# Antibody substitutions against a DUF4390 domain-containing protein

The target was a DUF4390 domain-containing protein: MLNVKFADFFPKLPQTFKQSLVTAIAGLSFLAIAYPASAERREVDIRLLANRDEGFTVMMRKAEILARSAAQRTFDREVLVSNVSVKVTAQNPDLDKAAIILQLRVSRRDWASRPDPKIWATYFPMAKRLIGM

The starting antibody Fv, numbered sequentially along each chain, was: VH: QVQLQQSGPRLVRPSQTLSLTCAISGDSITSVHYYWSWIRQSPSRGLEWLGRTFSFLIPINKYAVSVESRITVNPDTSRNQFTLQLNSVTPEDTALYYCAREKQPPFTSVYIDYWGQGTLVTVSS VL: QSALTQPASVSGSPGQSITISCTGTSSNIGSYDSVHWYQQHPDKAPKVLLYEVNKRPSGVSSRFSGSKSGNTASLTISGLQAEDQADYHCQSLDSNYRRVFGGGTKLTVL

Folding the sequences together gives this model.
Amino acid sequence: MLNVKFADFFPKLPQTFKQSLVTAIAGLSFLAIAYPASAERREVDIRLLANRDEGFTVMMRKAEILARSAAQRTFDREVLVSNVSVKVTAQNPDLDKAAIILQLRVSRRDWASRPDPKIWATYFPMAKRLIGM
Amino acid sequence: QVQLQQSGPRLVRPSQTLSLTCAISGDSITSVHYYWSWIRQSPSRGLEWLGRTFSFLIPINKYAVSVESRITVNPDTSRNQFTLQLNSVTPEDTALYYCAREKQPPFTSVYIDYWGQGTLVTVSS
Amino acid sequence: QSALTQPASVSGSPGQSITISCTGTSSNIGSYDSVHWYQQHPDKAPKVLLYEVNKRPSGVSSRFSGSKSGNTASLTISGLQAEDQADYHCQSLDSNYRRVFGGGTKLTVL
Repeated sequence: MLNVKFADFFPKLPQTFKQSLVTAIAGLSFLAIAYPASAERREVDIRLLANRDEGFTVMMRKAEILARSAAQRTFDREVLVSNVSVKVTAQNPDLDKAAIILQLRVSRRDWASRPDPKIWATYFPMAKRLIGM
Repeated sequence: QVQLQQSGPRLVRPSQTLSLTCAISGDSITSVHYYWSWIRQSPSRGLEWLGRTFSFLIPINKYAVSVESRITVNPDTSRNQFTLQLNSVTPEDTALYYCAREKQPPFTSVYIDYWGQGTLVTVSS
Repeated sequence: QSALTQPASVSGSPGQSITISCTGTSSNIGSYDSVHWYQQHPDKAPKVLLYEVNKRPSGVSSRFSGSKSGNTASLTISGLQAEDQADYHCQSLDSNYRRVFGGGTKLTVL
């Protein structure tokens, strides 16, 4: 059973960027849009809890699906984001162990042409041993 | 910024239950990024980790061997707080009690990144 | 007794370097880089100084450094200052990932 909450798919934004974007959309000066958006990178951190009933291969596949959804949602909802970095951390709270299982780092341009985490992601199979699976 | 505010009685009689509360502000007790723990300090034993809860969905608790038969740590998600109950106390349980936040970055072990103010609890007749 | 052994006290003069040791066993310090250091001033709660042997949280001076060799971890304070006078606690994990502390070291700045 996967212990990832649906809300974990939403990227965390600095409050100042959100306020600037809202102000610019309200028809104010284009200066606000130009400053925050010109080189914006979005970081997304996802925790995927170990499930004793599922193997590591299934967990890695779920990590791929979560990372793909997070990247796509970020680019769709935040038109000014040019690069996204999605880090999926596998966590075993029974053993107090955690390790990165997958990291997806991609530009908007590259993602638009090939929206496939298998192309852009770095996989960490050593996480299986590190979290005691 | 996280803040941990402790409360509870400072004097407990032997054989009774020591009960302390830690209220969390600036963070959520259900965060997957943190564990929430109790530590005590006495001149004779120094710092002594008592136990911790992880309360994302259901509580997952771990306790020190020395107290595991007497201790309970209870998260309260509706009040964003967690409690320590230590049953059947003796004067040897007299100590300064801290609640704490524990952090686990990827590929690292758990460490305490924030401590409460401490509550001195005296166990005596 | 504490699971980890620290000297009860150490002392040094301003500007000197001092080292505080923390000795465990192969089942805790010897097996993992799970060594953390906490600084505690009188009448105050501890605060994290170093984690994972040698990593500094934001706001901790580069005068504080850590190392590990075998079953012994070390905290080194260079350029000793009066405000460094405090108690220093090491912490590790046991084989069941329970947290274990050293007995603490009182640092006196002369």

All structures and outcomes described here came from computational predictions of the binding interface, and none was measured.

## The CDR3 loops

The heavy-chain Q104F mutant gave a loss in predicted affinity relative to the starting design, which remained the template. In CDR-H3, Gln104 had hydrogen-bonded through its backbone to target Arg47 and through its side chain to the backbone of target Asp96, while resting against target Lys97 and Ala98. The mutant could not be placed reliably, but phenylalanine cannot make that side-chain bond and may have been too bulky.

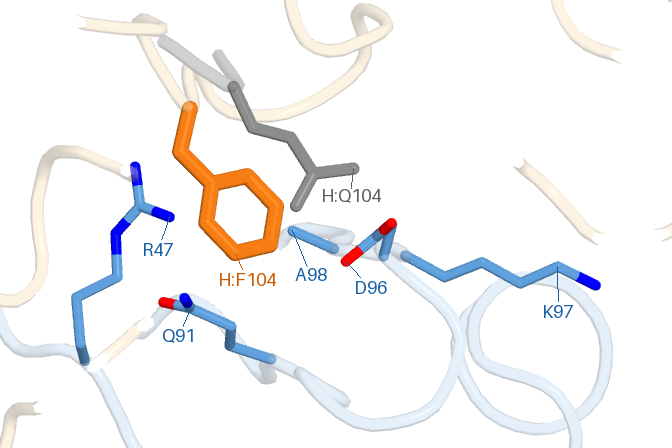
Heavy-chain Q104F is overlaid on the template's pose, with the old side chain gray, the new one orange, and target Arg47, Gln91, Asp96, Lys97 and Ala98 blue. Here and below, any dashes link polar atoms that lie close in one sampled model; the description keeps to bonds found in a majority of the models.

Next to the template, the light-chain R99H mutant was predicted to bind far worse. Arg99, in CDR-L3, had formed a salt bridge with target Asp96. No dependable complex emerged with histidine, which is shorter and mostly uncharged and so probably could not maintain the pairing.

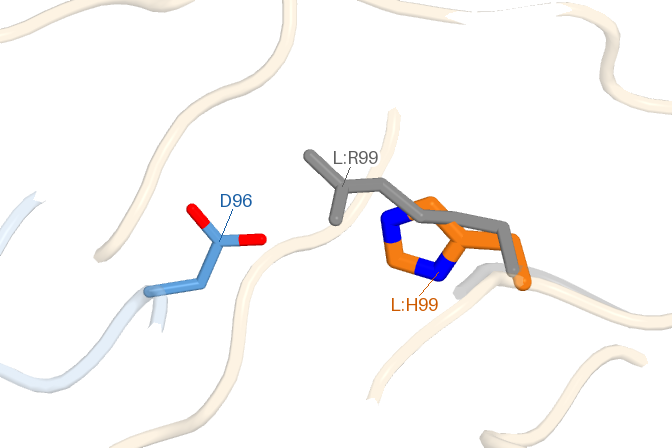
Light-chain R99H is overlaid on the template's pose beside target Asp96.

The heavy-chain F107Y mutant was set against the template, and its predicted binding was superior. Like phenylalanine, this CDR-H3 tyrosine made a backbone-to-backbone hydrogen bond with target Ala98 and lay against target Ala99, Ile100 and Leu130. Its hydroxyl added a bond to the backbone of Ile100, which likely outweighed a lost contact between heavy-chain Phe56 and target Lys5. This mutant became the template.

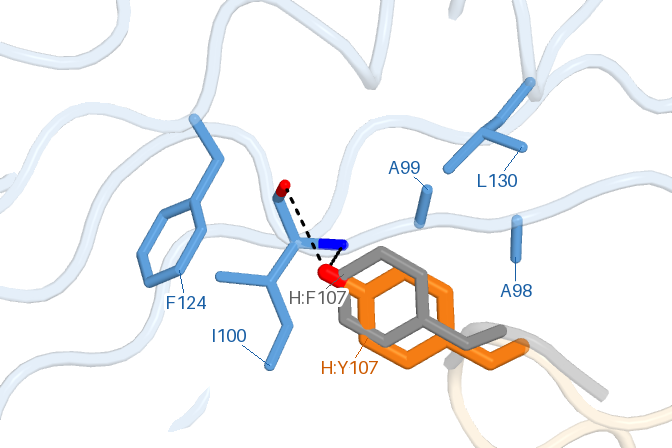
Heavy-chain F107Y is shown with target Ala98, Ala99, Ile100, Phe124 and Leu130.

Introducing heavy-chain Y107Q + light-chain R99N brought a steep decline in predicted binding. The pair removed both the ring lying against target Ala99, Ile100 and Leu130 and the charge facing target Asp96. The mutant's orientation was uncertain, and the cost could not be divided between the substitutions.

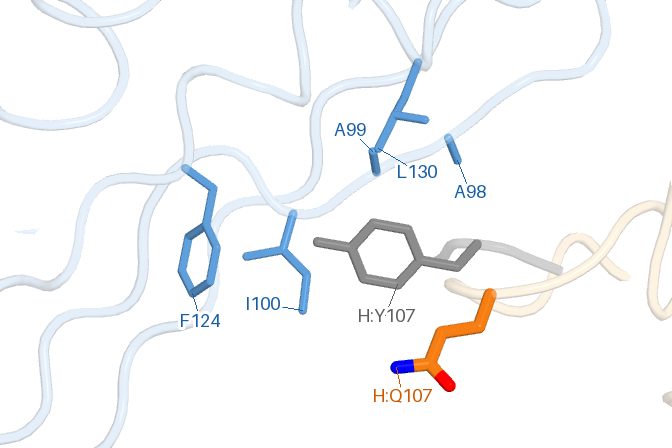
Heavy-chain Y107Q is overlaid on the template's pose near target Ala98, Ala99, Ile100, Phe124 and Leu130.

## In and around the target's Pro93 loop

Against the target, the heavy-chain Y35P mutant was predicted to perform far worse than the template. Tyr35, in CDR-H1, had hydrogen-bonded to target Gln91 and pressed against target Pro93. Proline offers neither a hydroxyl nor an aromatic face and might also have distorted the backbone, though there was no trustworthy structure to check.

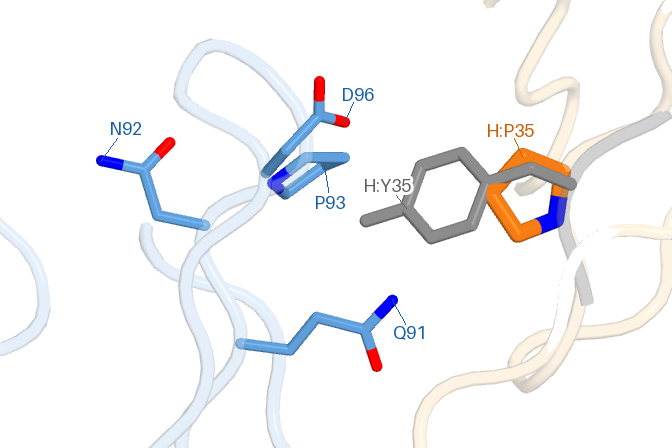
Heavy-chain Y35P is overlaid on the template's pose near target Gln91, Asn92, Pro93 and Asp96.

The heavy-chain V110S mutant gave a gain in predicted affinity and became the template. In CDR-H3, valine had simply rested against target Asp96, whereas serine hydrogen-bonded to it through both backbone and side chain. A small polar group plausibly suited the carboxylate better.

Neighbouring contacts shifted too. Heavy-chain His33 met target Asp45, light-chain Leu93 met target Asp96, and heavy-chain Lys62 traded its salt bridge with that aspartate for contact with target Asp94. Light-chain Tyr97 lost its hydrogen bond and packing with target Lys97.

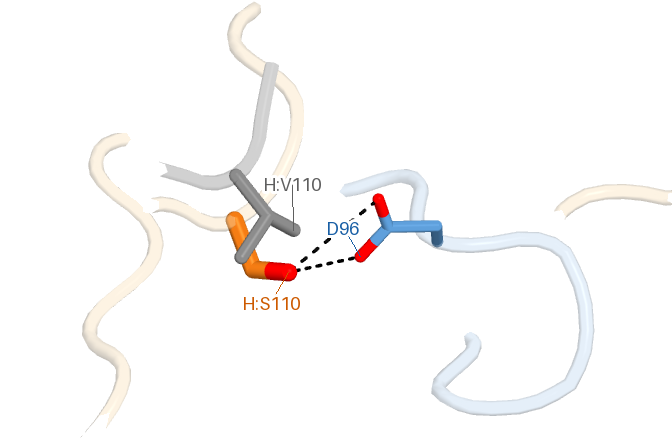
Heavy-chain V110S is shown with target Asp96.

Next to the template, the heavy-chain P105F mutant was predicted to bind much more weakly. Pro105 had only grazed target Arg47 and Ala98, so its contacts did not explain the drop, and the mutant had no well-defined placement. Proline may have held CDR-H3 in shape, or the larger ring may have lacked room.

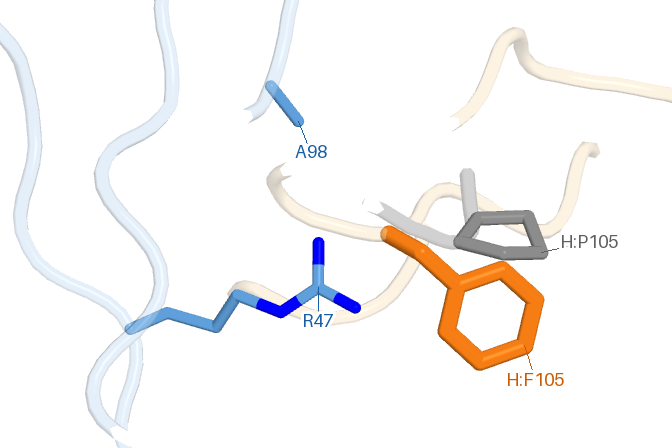
Heavy-chain P105F is overlaid on the template's pose near target Arg47 and Ala98.

The light-chain Y97D mutant was set against the template, and its computed binding was far inferior. In this template, Tyr97 of CDR-L3 leaned on target Leu95. The new complex was too uncertain to interpret, but aspartate is a poor partner for leucine and may have been repelled by target Asp94 and Asp96.

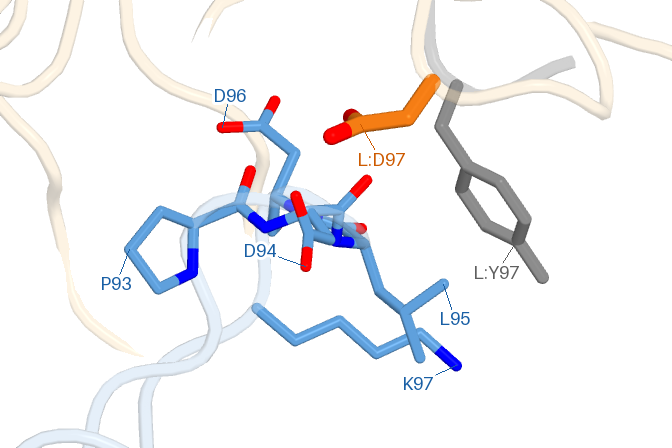
Light-chain Y97D is overlaid on the template's pose beside target Pro93, Asp94, Leu95, Asp96 and Lys97.

Introducing heavy-chain F54L brought an improvement in predicted binding, and the substitution was carried forward. In CDR-H2, leucine touched target Leu49 and Pro93, as phenylalanine had. Elsewhere, heavy-chain His33 gained contact with target Arg47, and heavy-chain Lys62 gained a hydrogen bond to the backbone of target Pro93. The smaller hydrophobic side chain may have let its neighbours settle closer.

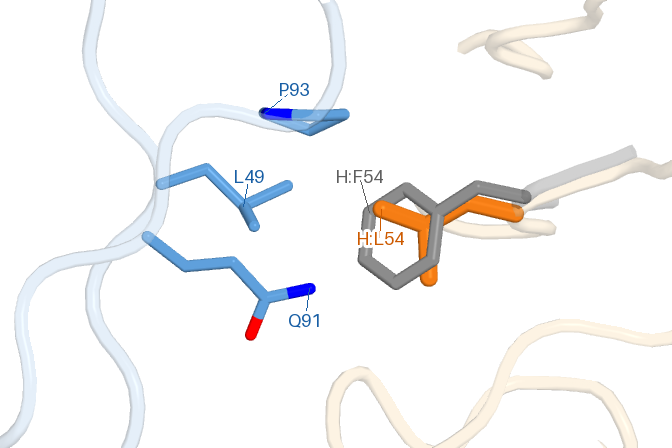
Heavy-chain F54L is shown with target Leu49, Gln91 and Pro93.

## The residues facing target Asp96

Against the target, the heavy-chain S110I mutant was predicted to perform far worse than the template. Isoleucine still touched target Asp96 but made neither of serine's hydrogen bonds, again suggesting that a hydrocarbon side chain suited this spot poorly.

The surroundings partly reverted to the arrangement seen with valine. Heavy-chain Lys62 left target Pro93 and Asp94 to bridge with Asp96, while light-chain Leu93 lost that aspartate and light-chain Tyr97 returned to target Lys97. The backbone of heavy-chain Val32 also bonded to target Gln91. The recovered contacts evidently did not compensate.

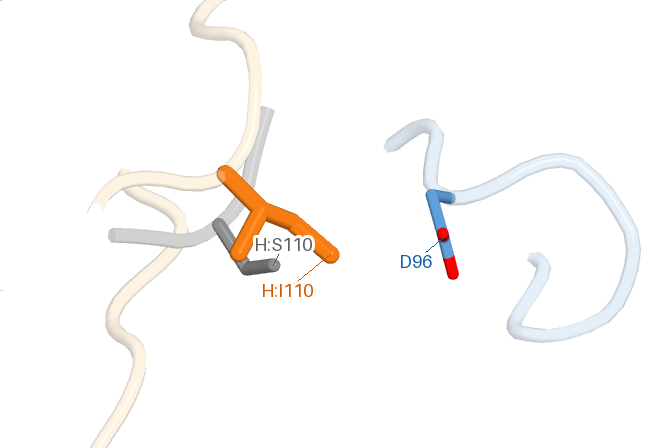
Heavy-chain S110I is shown with target Asp96.

The heavy-chain R52Y + light-chain L93Y mutant gave a large loss in predicted affinity. Heavy-chain Arg52 had hydrogen-bonded to the backbone of target Pro93 and formed a salt bridge with target Asp96, which light-chain Leu93 also touched. Lost charge or crowding by the rings could have been responsible, but neither substitution was tested alone, and the binding geometry was unresolved.

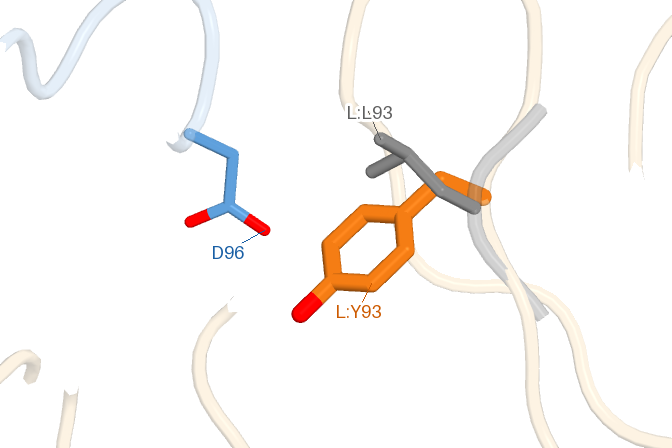
Light-chain L93Y is overlaid on the template's pose beside target Asp96.

Next to the template, the heavy-chain S109T mutant was predicted to bind about equally well. Both side chains at this CDR-H3 position merely brushed target Asp96, so the added methyl group probably had little to act on. The template kept serine.

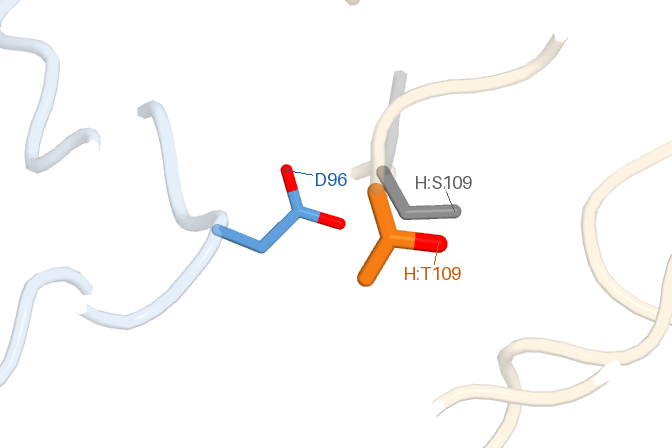
Heavy-chain S109T is shown with target Asp96.

## Along the target's strands

The heavy-chain Y107T mutant was set against the template, and its modelled binding was inferior. Threonine preserved the backbone pairing with target Ala98 but lost the packing against target Ala99, Ile100 and Leu130, along with the hydrogen bond to Ile100. Heavy-chain Phe56 also parted from target Leu49. A hydroxyl on so short a side chain apparently could not stand in for tyrosine.

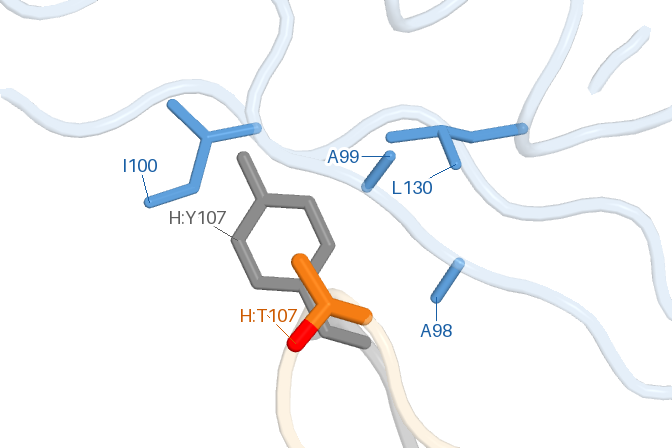
Heavy-chain Y107T is shown with target Ala98, Ala99, Ile100 and Leu130.

Introducing light-chain Y32S + R99K brought an improvement in predicted binding, and both substitutions entered the template. Position 32, in CDR-L1, made no lasting contact with the target before or after, and light-chain Lys99 retained the salt bridge to target Asp96. Heavy-chain Lys62 lost its bond to the backbone of target Pro93. These contacts did not explain the gain, and neither substitution could be credited alone.

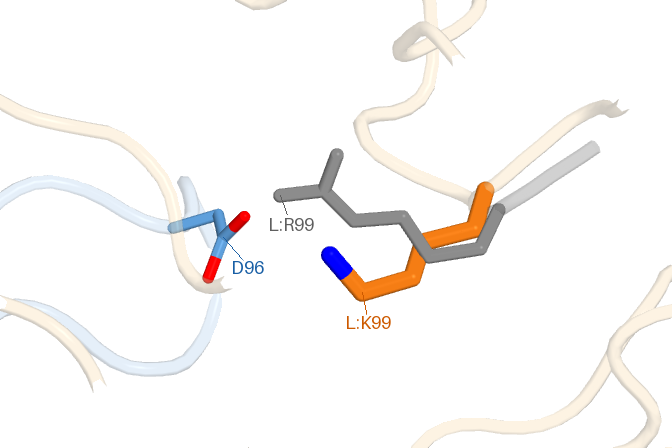
Light-chain R99K is shown with target Asp96.

Against the target, the heavy-chain V32Q mutant was predicted to perform on par with the template, which stayed unchanged. In CDR-H1, valine had touched target Arg47 and Leu49, whereas glutamine reached only Arg47. Heavy-chain Phe56 also lost target Leu49, suggesting that these particular contacts contributed little.

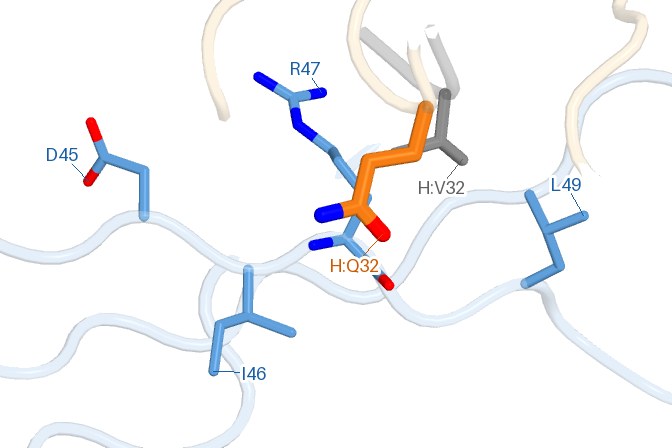
Heavy-chain V32Q is shown with target Asp45, Ile46, Arg47 and Leu49.

## The whole interface

The best design of the series carried heavy-chain F54L + F107Y + V110S and light-chain Y32S + R99K. Its interface was modelled with confidence, and it was predicted to bind far better than the starting design.

Its sequence was: VH: QVQLQQSGPRLVRPSQTLSLTCAISGDSITSVHYYWSWIRQSPSRGLEWLGRTLSFLIPINKYAVSVESRITVNPDTSRNQFTLQLNSVTPEDTALYYCAREKQPPYTSSYIDYWGQGTLVTVSS VL: QSALTQPASVSGSPGQSITISCTGTSSNIGSSDSVHWYQQHPDKAPKVLLYEVNKRPSGVSSRFSGSKSGNTASLTISGLQAEDQADYHCQSLDSNYRKVFGGGTKLTVL

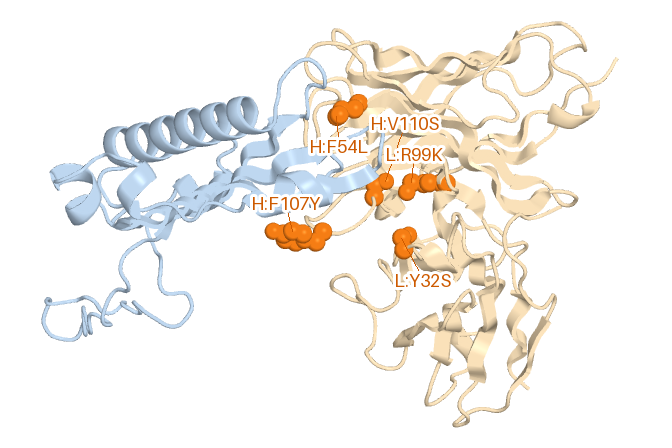
The final complex is shown with the target pale blue, the antibody pale orange, and the side chains that differ from the start as orange spheres.

The predictions favored surrounding target Asp96 with positive and polar groups: arginine at heavy-chain 52, lysine or arginine at light-chain 99, serine at heavy-chain 110, and glutamine at heavy-chain 104 to bond with its backbone. Along target Ala98 to Ile100, they favored tyrosine at heavy-chain 107, which supplied both a ring and a well-placed hydroxyl. Around the target's Pro93 loop, they favored tyrosines at heavy-chain 35 and light-chain 97, and leucine over phenylalanine at heavy-chain 54.

Heavy-chain 32 and 109 tolerated the substitutions tried. The changes to avoid, by these predictions, were removing positive charge from the side chains bridging to target Asp96, placing a hydrophobic residue at heavy-chain 110 or an acid at light-chain 97, giving up the aromatic rings at heavy-chain 35 and 107, and putting phenylalanine in place of heavy-chain Gln104 or Pro105.